The target was a DUF6894 family protein from an unclassified Bradyrhizobium.

Target sequence: MPRYVFRIRQGTYSSDVHVDLADHDAAWHEGAKVCSDLIRDVVEDLKDSPEWRLEVSDEADEPLYLFRLTAETFKKE

Starting minibinder: DEEEEEEEIVLFRIEIERRRDDDGRRRARAYVLVRYNKNEPTIVGVVVVTASDREFYSVASDDALEIVLAFVRDRLNQ

Folding the sequences together gives this model.
């Protein structure tokens, strides 16, 4: 079963997680779940926070997907 | 009456890039609209933008973003 590396970065925060997943499509789906959970759970903290990034790489350490989350505030005119 | 009301809407910009090919690099952006209610954020919509179209999804559940991101992946593979 292929191994993937999920590299999470935000400001000075850094985390690398290794996950065995069936294929690249499974890796995409897992990355999407991480993004969804983040937005749902921490919207307040993201509003004024540094960009949150998730890079998904395969076992050869080749980058497959990059998710970048930023929060922007808009005023209604 | 043209008095403006100030309302705080937070836009989360999710920029997604598939990085497998130098010539086939593709991008999509999803914008998640969240209405701030002091104690509880609520996702009110997602806008997906690709090279060729723009689609808006009104969402009422916590899982809607995951579904939209799967849809974005399908568009990136075209």
């Amino acid at each position: 079963m292929p191994r993937y590396v999920f590299r999470i970065r935000q400001g000075t925060y850094s985390s690398d997680v290794h996950v065995d997943l069936a294929d690249h499509d499974a890796a995409w789906h897992e990355g999407a779940k991480v993004c969804s959970d983040l937005i749902r759970d921490v919207v307040e903290d993201l509003k004024d926070s540094p960009e949150w990034r998730l890079e998904v790489s395969d076992e050869a350490d080749e980058p497959l997907y990059l998710f970048r989350l930023t929060a922007e505030t808009f005023k209604k005119e | 009456d043209e008095e403006e009301e100030e309302e705080e809407i937070v836009l989360f910009r999710i920029e997604i890039e598939r990085r497998r090919d130098d010539d086939g690099r593709r991008r999509a952006r999803a914008y998640v609209l969240v209405r701030y209610n002091k104690n509880e954020p609520t996702i009110v919509g997602v806008v997906v933008v690709t090279a060729s179209d723009r689609e808006f999804y009104s969402v009422a559940s916590d899982d809607a973003l995951e579904i939209v991101l799967a849809f974005v992946r399908d568009r990136l593979n075209q």

Nothing here was measured, and all structures and outcomes are model predictions.

## Variant 1

The binder mutations I16→F + R73→H ranked better than the starting design. On the binder's first strand, F16 kept the isoleucine's contacts with target W28 and F67. On the helix, H73 gave up a salt bridge to target D25 but stayed against D25 and W28 and reached H29. Rings may suit this aromatic patch, though neither mutation was tested alone. The pair became the baseline.

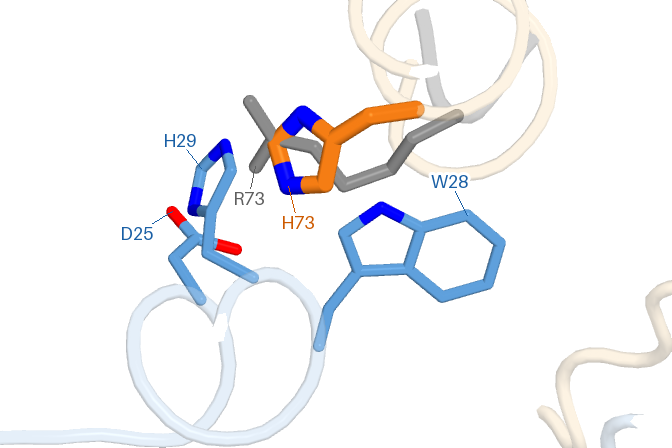
R73→H near target D25, W28 and H29, with the old side chain gray, the new one orange and target residues blue. Each close-up shows one of several predicted models, with close polar atoms joined by dashes; the description keeps to bonds found in a majority of the models.

## Variant 2

E8→D + E17→Y, both on the first strand, was inferior by the score. The shorter D8 still touched target T73 but lost the salt bridge to K47. Y17 kept its backbone hydrogen bond to target L66 and added side-chain contact there. These changes did not clearly explain the decline, and the baseline stood.

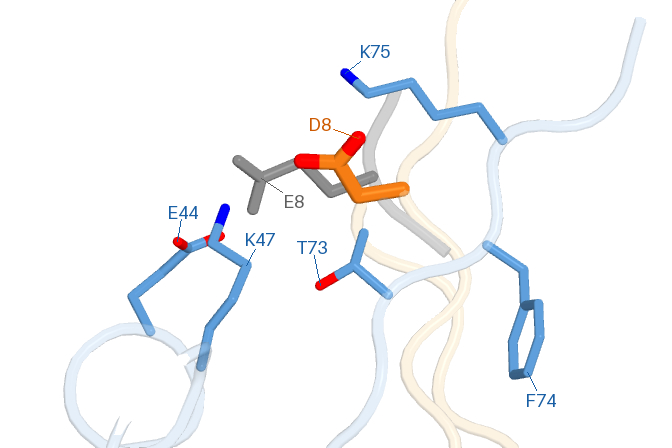
E8→D beside target K47, T73 and F74.

## Variant 3

E4→A + L11→P ranked far worse, and the model could not place the binder reliably. Loop residue E4 had made no consistent contact with the target, whereas L11 had paired backbone to backbone with target E72. Proline lacks an amide hydrogen and restricts the backbone, so disrupted strand pairing was the likelier cause. Neither mutation was kept.

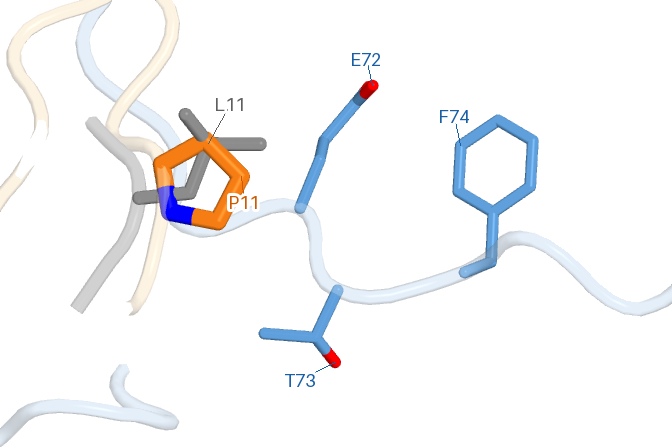
L11→P opposite target E72, T73 and F74.

## Variant 4

L11→A + F12→M was predicted to diminish binding. A11 preserved the backbone bond to target E72 and touched F74. F12 had rested against target I39, L69 and A71; M12 kept I39 but turned toward V42, V43 and L46. Binder I9 also lost its backbone bond to target F74. A flexible methionine may have braced the paired strands less well than the ring, and the baseline was retained.

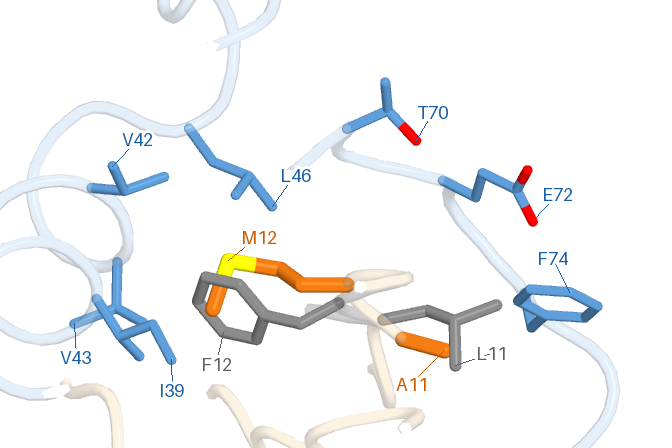
L11→A + F12→M among target I39, V42, V43, L46, E72 and F74.

## Variant 5

D21→E + L69→F was superior by the score and became the baseline. Loop position 21 had no lasting target contact with either side chain. On the binder's helix, L69 had touched only target A32, while F69 spread across A32, C35 and S36 and made a hydrogen bond to W28 involving the backbone. Fuller coverage of these small helical residues plausibly drove the gain, although the mutation was not isolated.

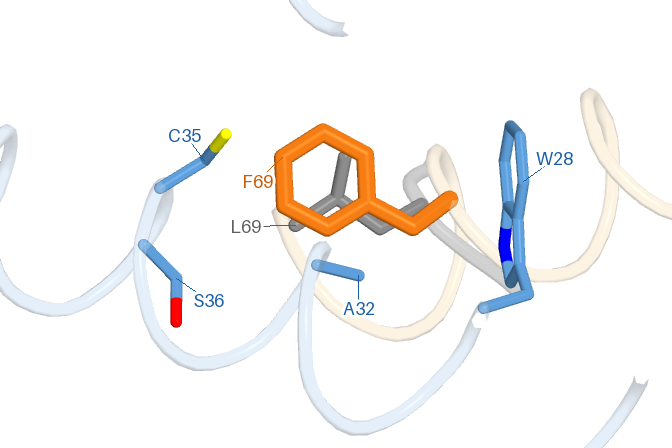
L69→F against target W28, A32, C35 and S36.

## Variant 6

With P41→A + L65→I, the design ranked far worse. P41, on the binder's third strand, and L65, on its helix, had both leaned on target R40. A41 lost steady contact, and I65 reached only target S36 and I39. Binder Y36 also traded its hydrogen bond to the target I39 backbone for one to E44. A looser hold around the end of the target helix may have been responsible. The pair was discarded.

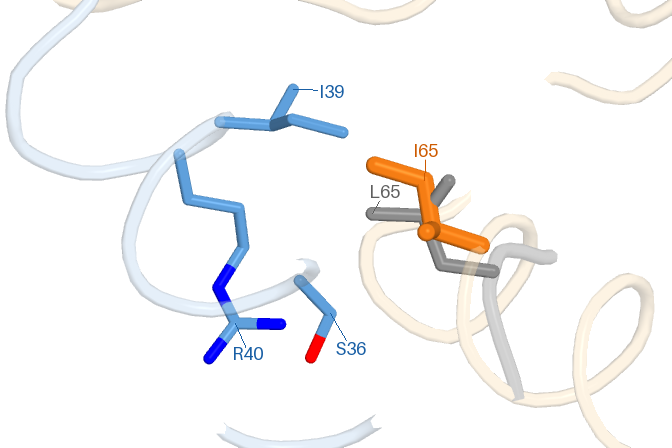
L65→I beside target S36, I39 and R40.

## Variant 7

E15→L + F69→R was far inferior by the score, leaving no trustworthy model of the complex. Strand residue E15 had backbone-bonded to target R68 and lain against it, an electrostatic match that leucine cannot offer. Arginine at binder position 69 put a charge where a ring had covered target A32, C35 and S36. Either change could have been damaging, and neither was carried forward.

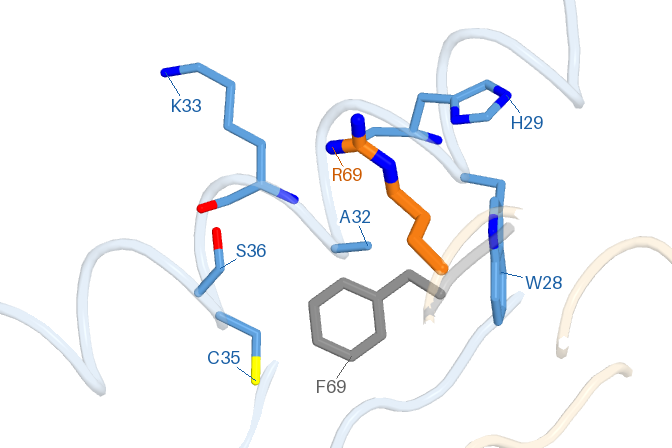
F69→R near target W28, A32, C35 and S36.

## Variant 8

I9→P + R19→I ranked about the same as the baseline, which stayed in place. P9 retained the backbone bond to target F74, presumably through its carbonyl, so proline appeared tolerable at this end of the strand pairing. At the other end, I19 kept the contact with target P63 and the backbone bond to L64, adding side-chain contact with L64. Binder E8 lost its salt bridge to target K47.

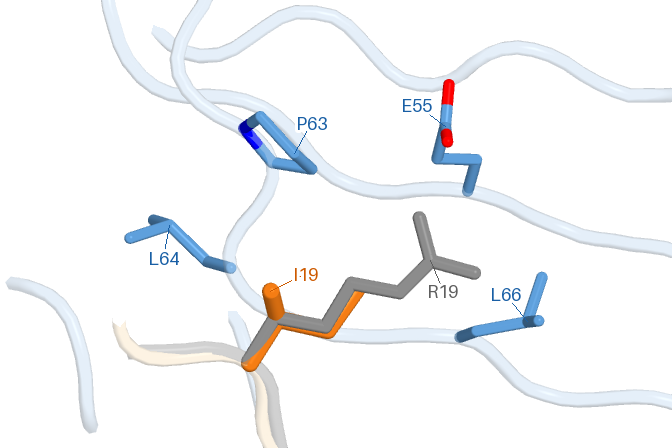
R19→I next to target P63, L64 and L66.

## Variant 9

The model predicted that Y36→E + L65→D would diminish binding. On the binder's second strand, E36 lost the tyrosine's hydrogen bond to the target I39 backbone and sat near the similarly charged E44. D65 formed a hydrogen bond to target S36 and a salt bridge to R40 but abandoned the nonpolar contact with I39. The polar gains apparently did not cover the losses, and the baseline held.

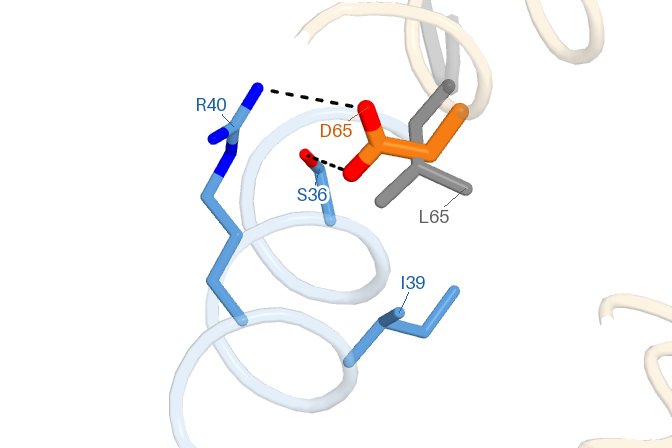
D65 from L65→D facing target S36, I39 and R40.

## Variant 10

R27→M + P41→A ranked far worse and was dropped. Position 27, on the second strand, made no regular target contact before or after. A41 again lost the proline's contact with target R40, and the bond from binder Y36 to the target I39 backbone disappeared too. Recurrence pointed to P41→A, perhaps because proline's rigidity organized this corner, though an indirect effect of M27 remained possible.

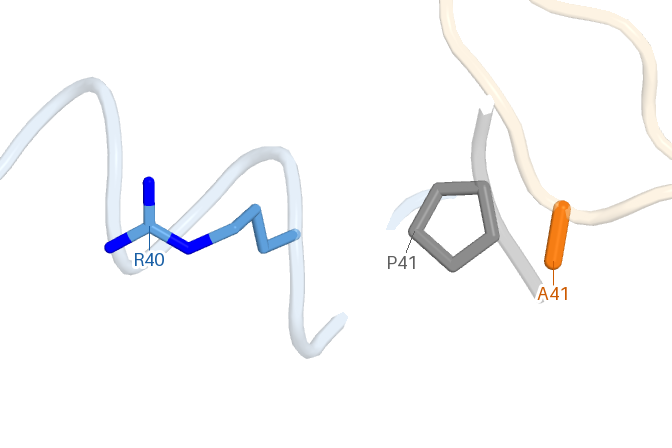
P41→A near target R40.

## Variant 11

By the score, P41→N + L65→Y was far inferior. Y65 preserved the leucine's contacts with target S36, I39 and R40, but N41 left R40 and only grazed E44. Binder Y36 once more lost its bond to the target I39 backbone. This fitted a need for proline at position 41, without clearing the bulkier Y65. The baseline was unchanged.

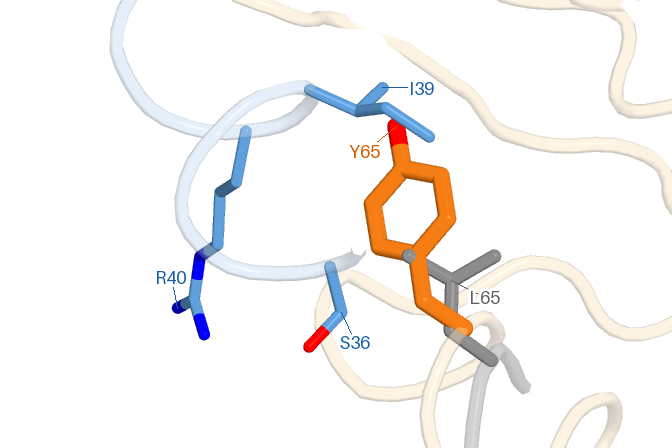
L65→Y against target S36, I39 and R40.

## Variant 12

V10→R + D63→F was predicted to diminish binding sharply. Strand residue V10 had sat against target A71, whereas R10 merely brushed E72 and T73. Helix residue D63 had only skimmed target R40, but F63 met A32, C35 and F67 as the binder moved to a different position. Binder F12 lost target I39 and L69. The new aromatic contacts therefore seemed to come at the expense of the existing fit, and the variant was set aside.

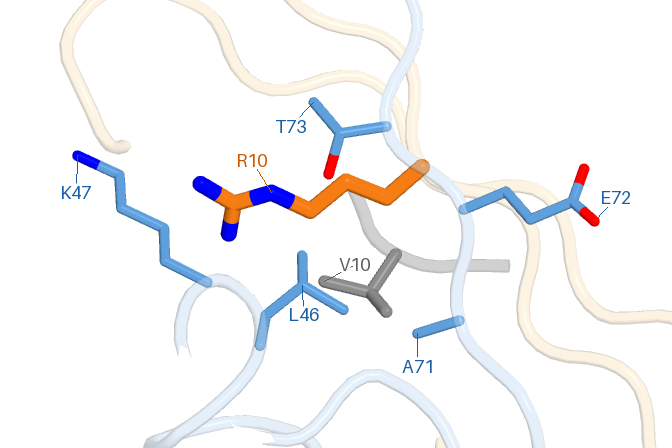
V10→R near target L46, K47, A71, E72 and T73.

## Variant 13

E8→V + R18→K, both on the first strand, was predicted to boost binding. V8 gave up the salt bridge to target K47 and made only glancing contact with T73 and F74, so that bridge was evidently dispensable. K18 lay against target Y65 as the arginine had, and binder R19 regained side-chain contact with target L64. Valine's preference for strands may have helped, but the contacts offered little explanation. This became the baseline.

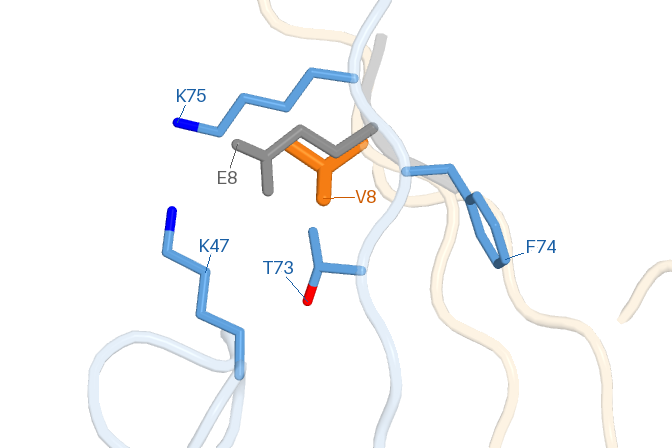
E8→V beside target K47, T73 and F74.

## Variant 14

F12→W + Y36→E ranked far worse. W12 touched target I39 and V43 but lost L69 and A71, suggesting that the larger ring did not fit the phenylalanine's site. E36 lost the tyrosine's bond to the target I39 backbone and its contact with V42. It formed a salt bridge with target K47 but again lay close to the negative E44. Both mutations were rejected.

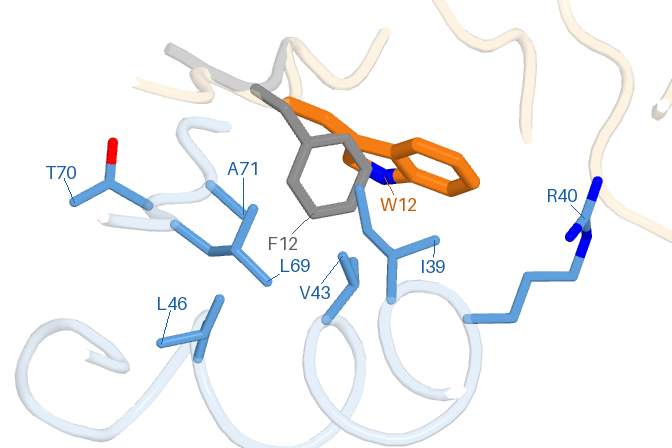
F12→W among target I39, V43, L69 and A71.

## Variant 15

F16→V + E17→D proved inferior by the score. V16 still met target W28 and F67, though valine offers less surface than phenylalanine. D17 kept the backbone bond to target L66 and gained a salt bridge to R68. Elsewhere, binder R27 came near that same positive R68, and binder F69 lost target S36. Thinner packing may have outweighed the new bridge, and the baseline remained.

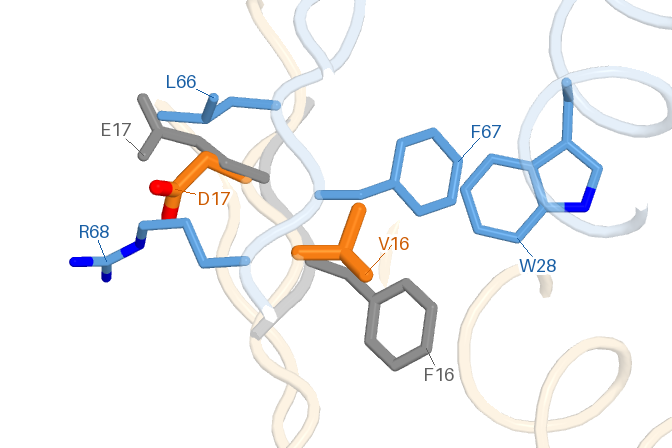
F16→V + E17→D opposite target W28, L66, F67 and R68.

## Variant 16

F16→V + P41→A also ranked worse and was not kept. V16 again retained target W28 and F67, while A41 held only a faint contact with R40. Binder F69 gained target F67 and lost S36, as though shifting into space vacated by the ring at position 16. The decline was milder than in the earlier P41→A variants, for reasons the contacts did not reveal.

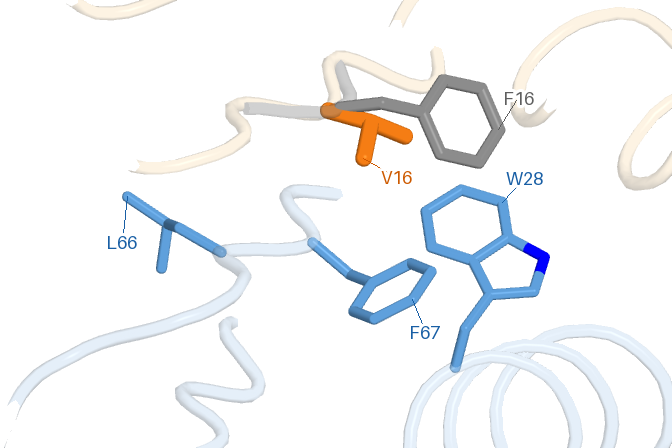
F16→V near target W28, L66 and F67.

## Variant 17

V10→N + H73→V was far inferior by the score. N10 left target A71, touching L46 and hydrogen-bonding to T73 instead. V73 contacted target W28 and H29 but lost the histidine's hydrogen bond and contact with D25, and binder V72 lost W28. Making a nonpolar site polar and a polar site nonpolar could each have contributed. The baseline stood.

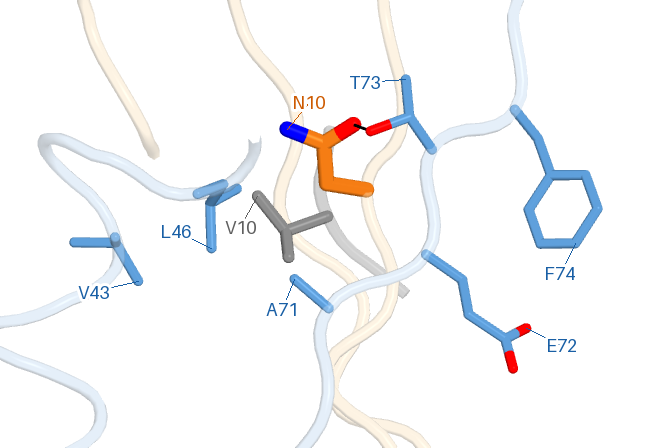
V10→N near target L46, A71 and T73.

## What the predictions favor

The best design was variant 13, carrying E8→V + I16→F + R18→K + D21→E + L69→F + R73→H. It ranked far better than the start, with a confidently predicted interface.

Final sequence: DEEEEEEVIVLFRIEFEKRREDDGRRRARAYVLVRYNKNEPTIVGVVVVTASDREFYSVASDDALEIVFAFVHDRLNQ

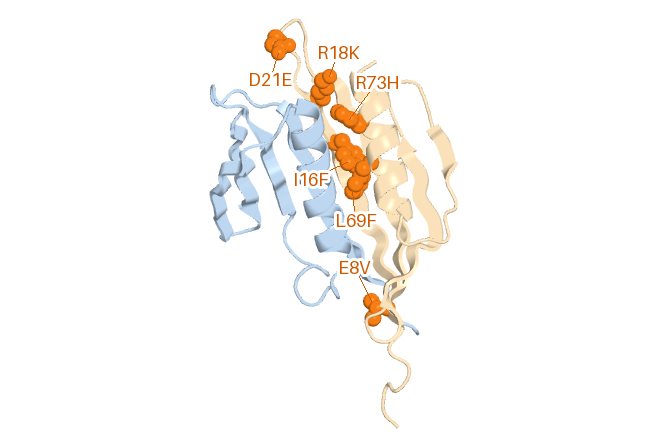
The final complex, with the target pale blue, the binder pale orange and side chains that differ from the start as orange spheres.

The predictions favored a binder strand whose odd-numbered residues from 9 to 19 paired backbone to backbone with the target from F74 back to L64. Between them, they favored a small nonpolar V10 against target A71, F12 against I39, L69 and A71, and an aromatic F16 against W28 and F67. Binder E15 complemented target R68.

On the binder's helix, the preferred side chains were leucine at 65 for target S36 and I39, phenylalanine at 69 across A32, C35 and S36, and histidine at 73 for D25 and W28. Binder Y36 and P41 held the region around target I39, R40 and V42, and every variant replacing either ranked worse.

Because mutations came in pairs, individual preferences remain inferences. The predictions argued against proline at binder position 11, polar residues at 10, methionine or tryptophan at 12, valine at 16, and charges at 65 or 69. They also disfavored an acid at binder position 36, next to target E44. New salt bridges did not rescue variants that gave up nonpolar packing.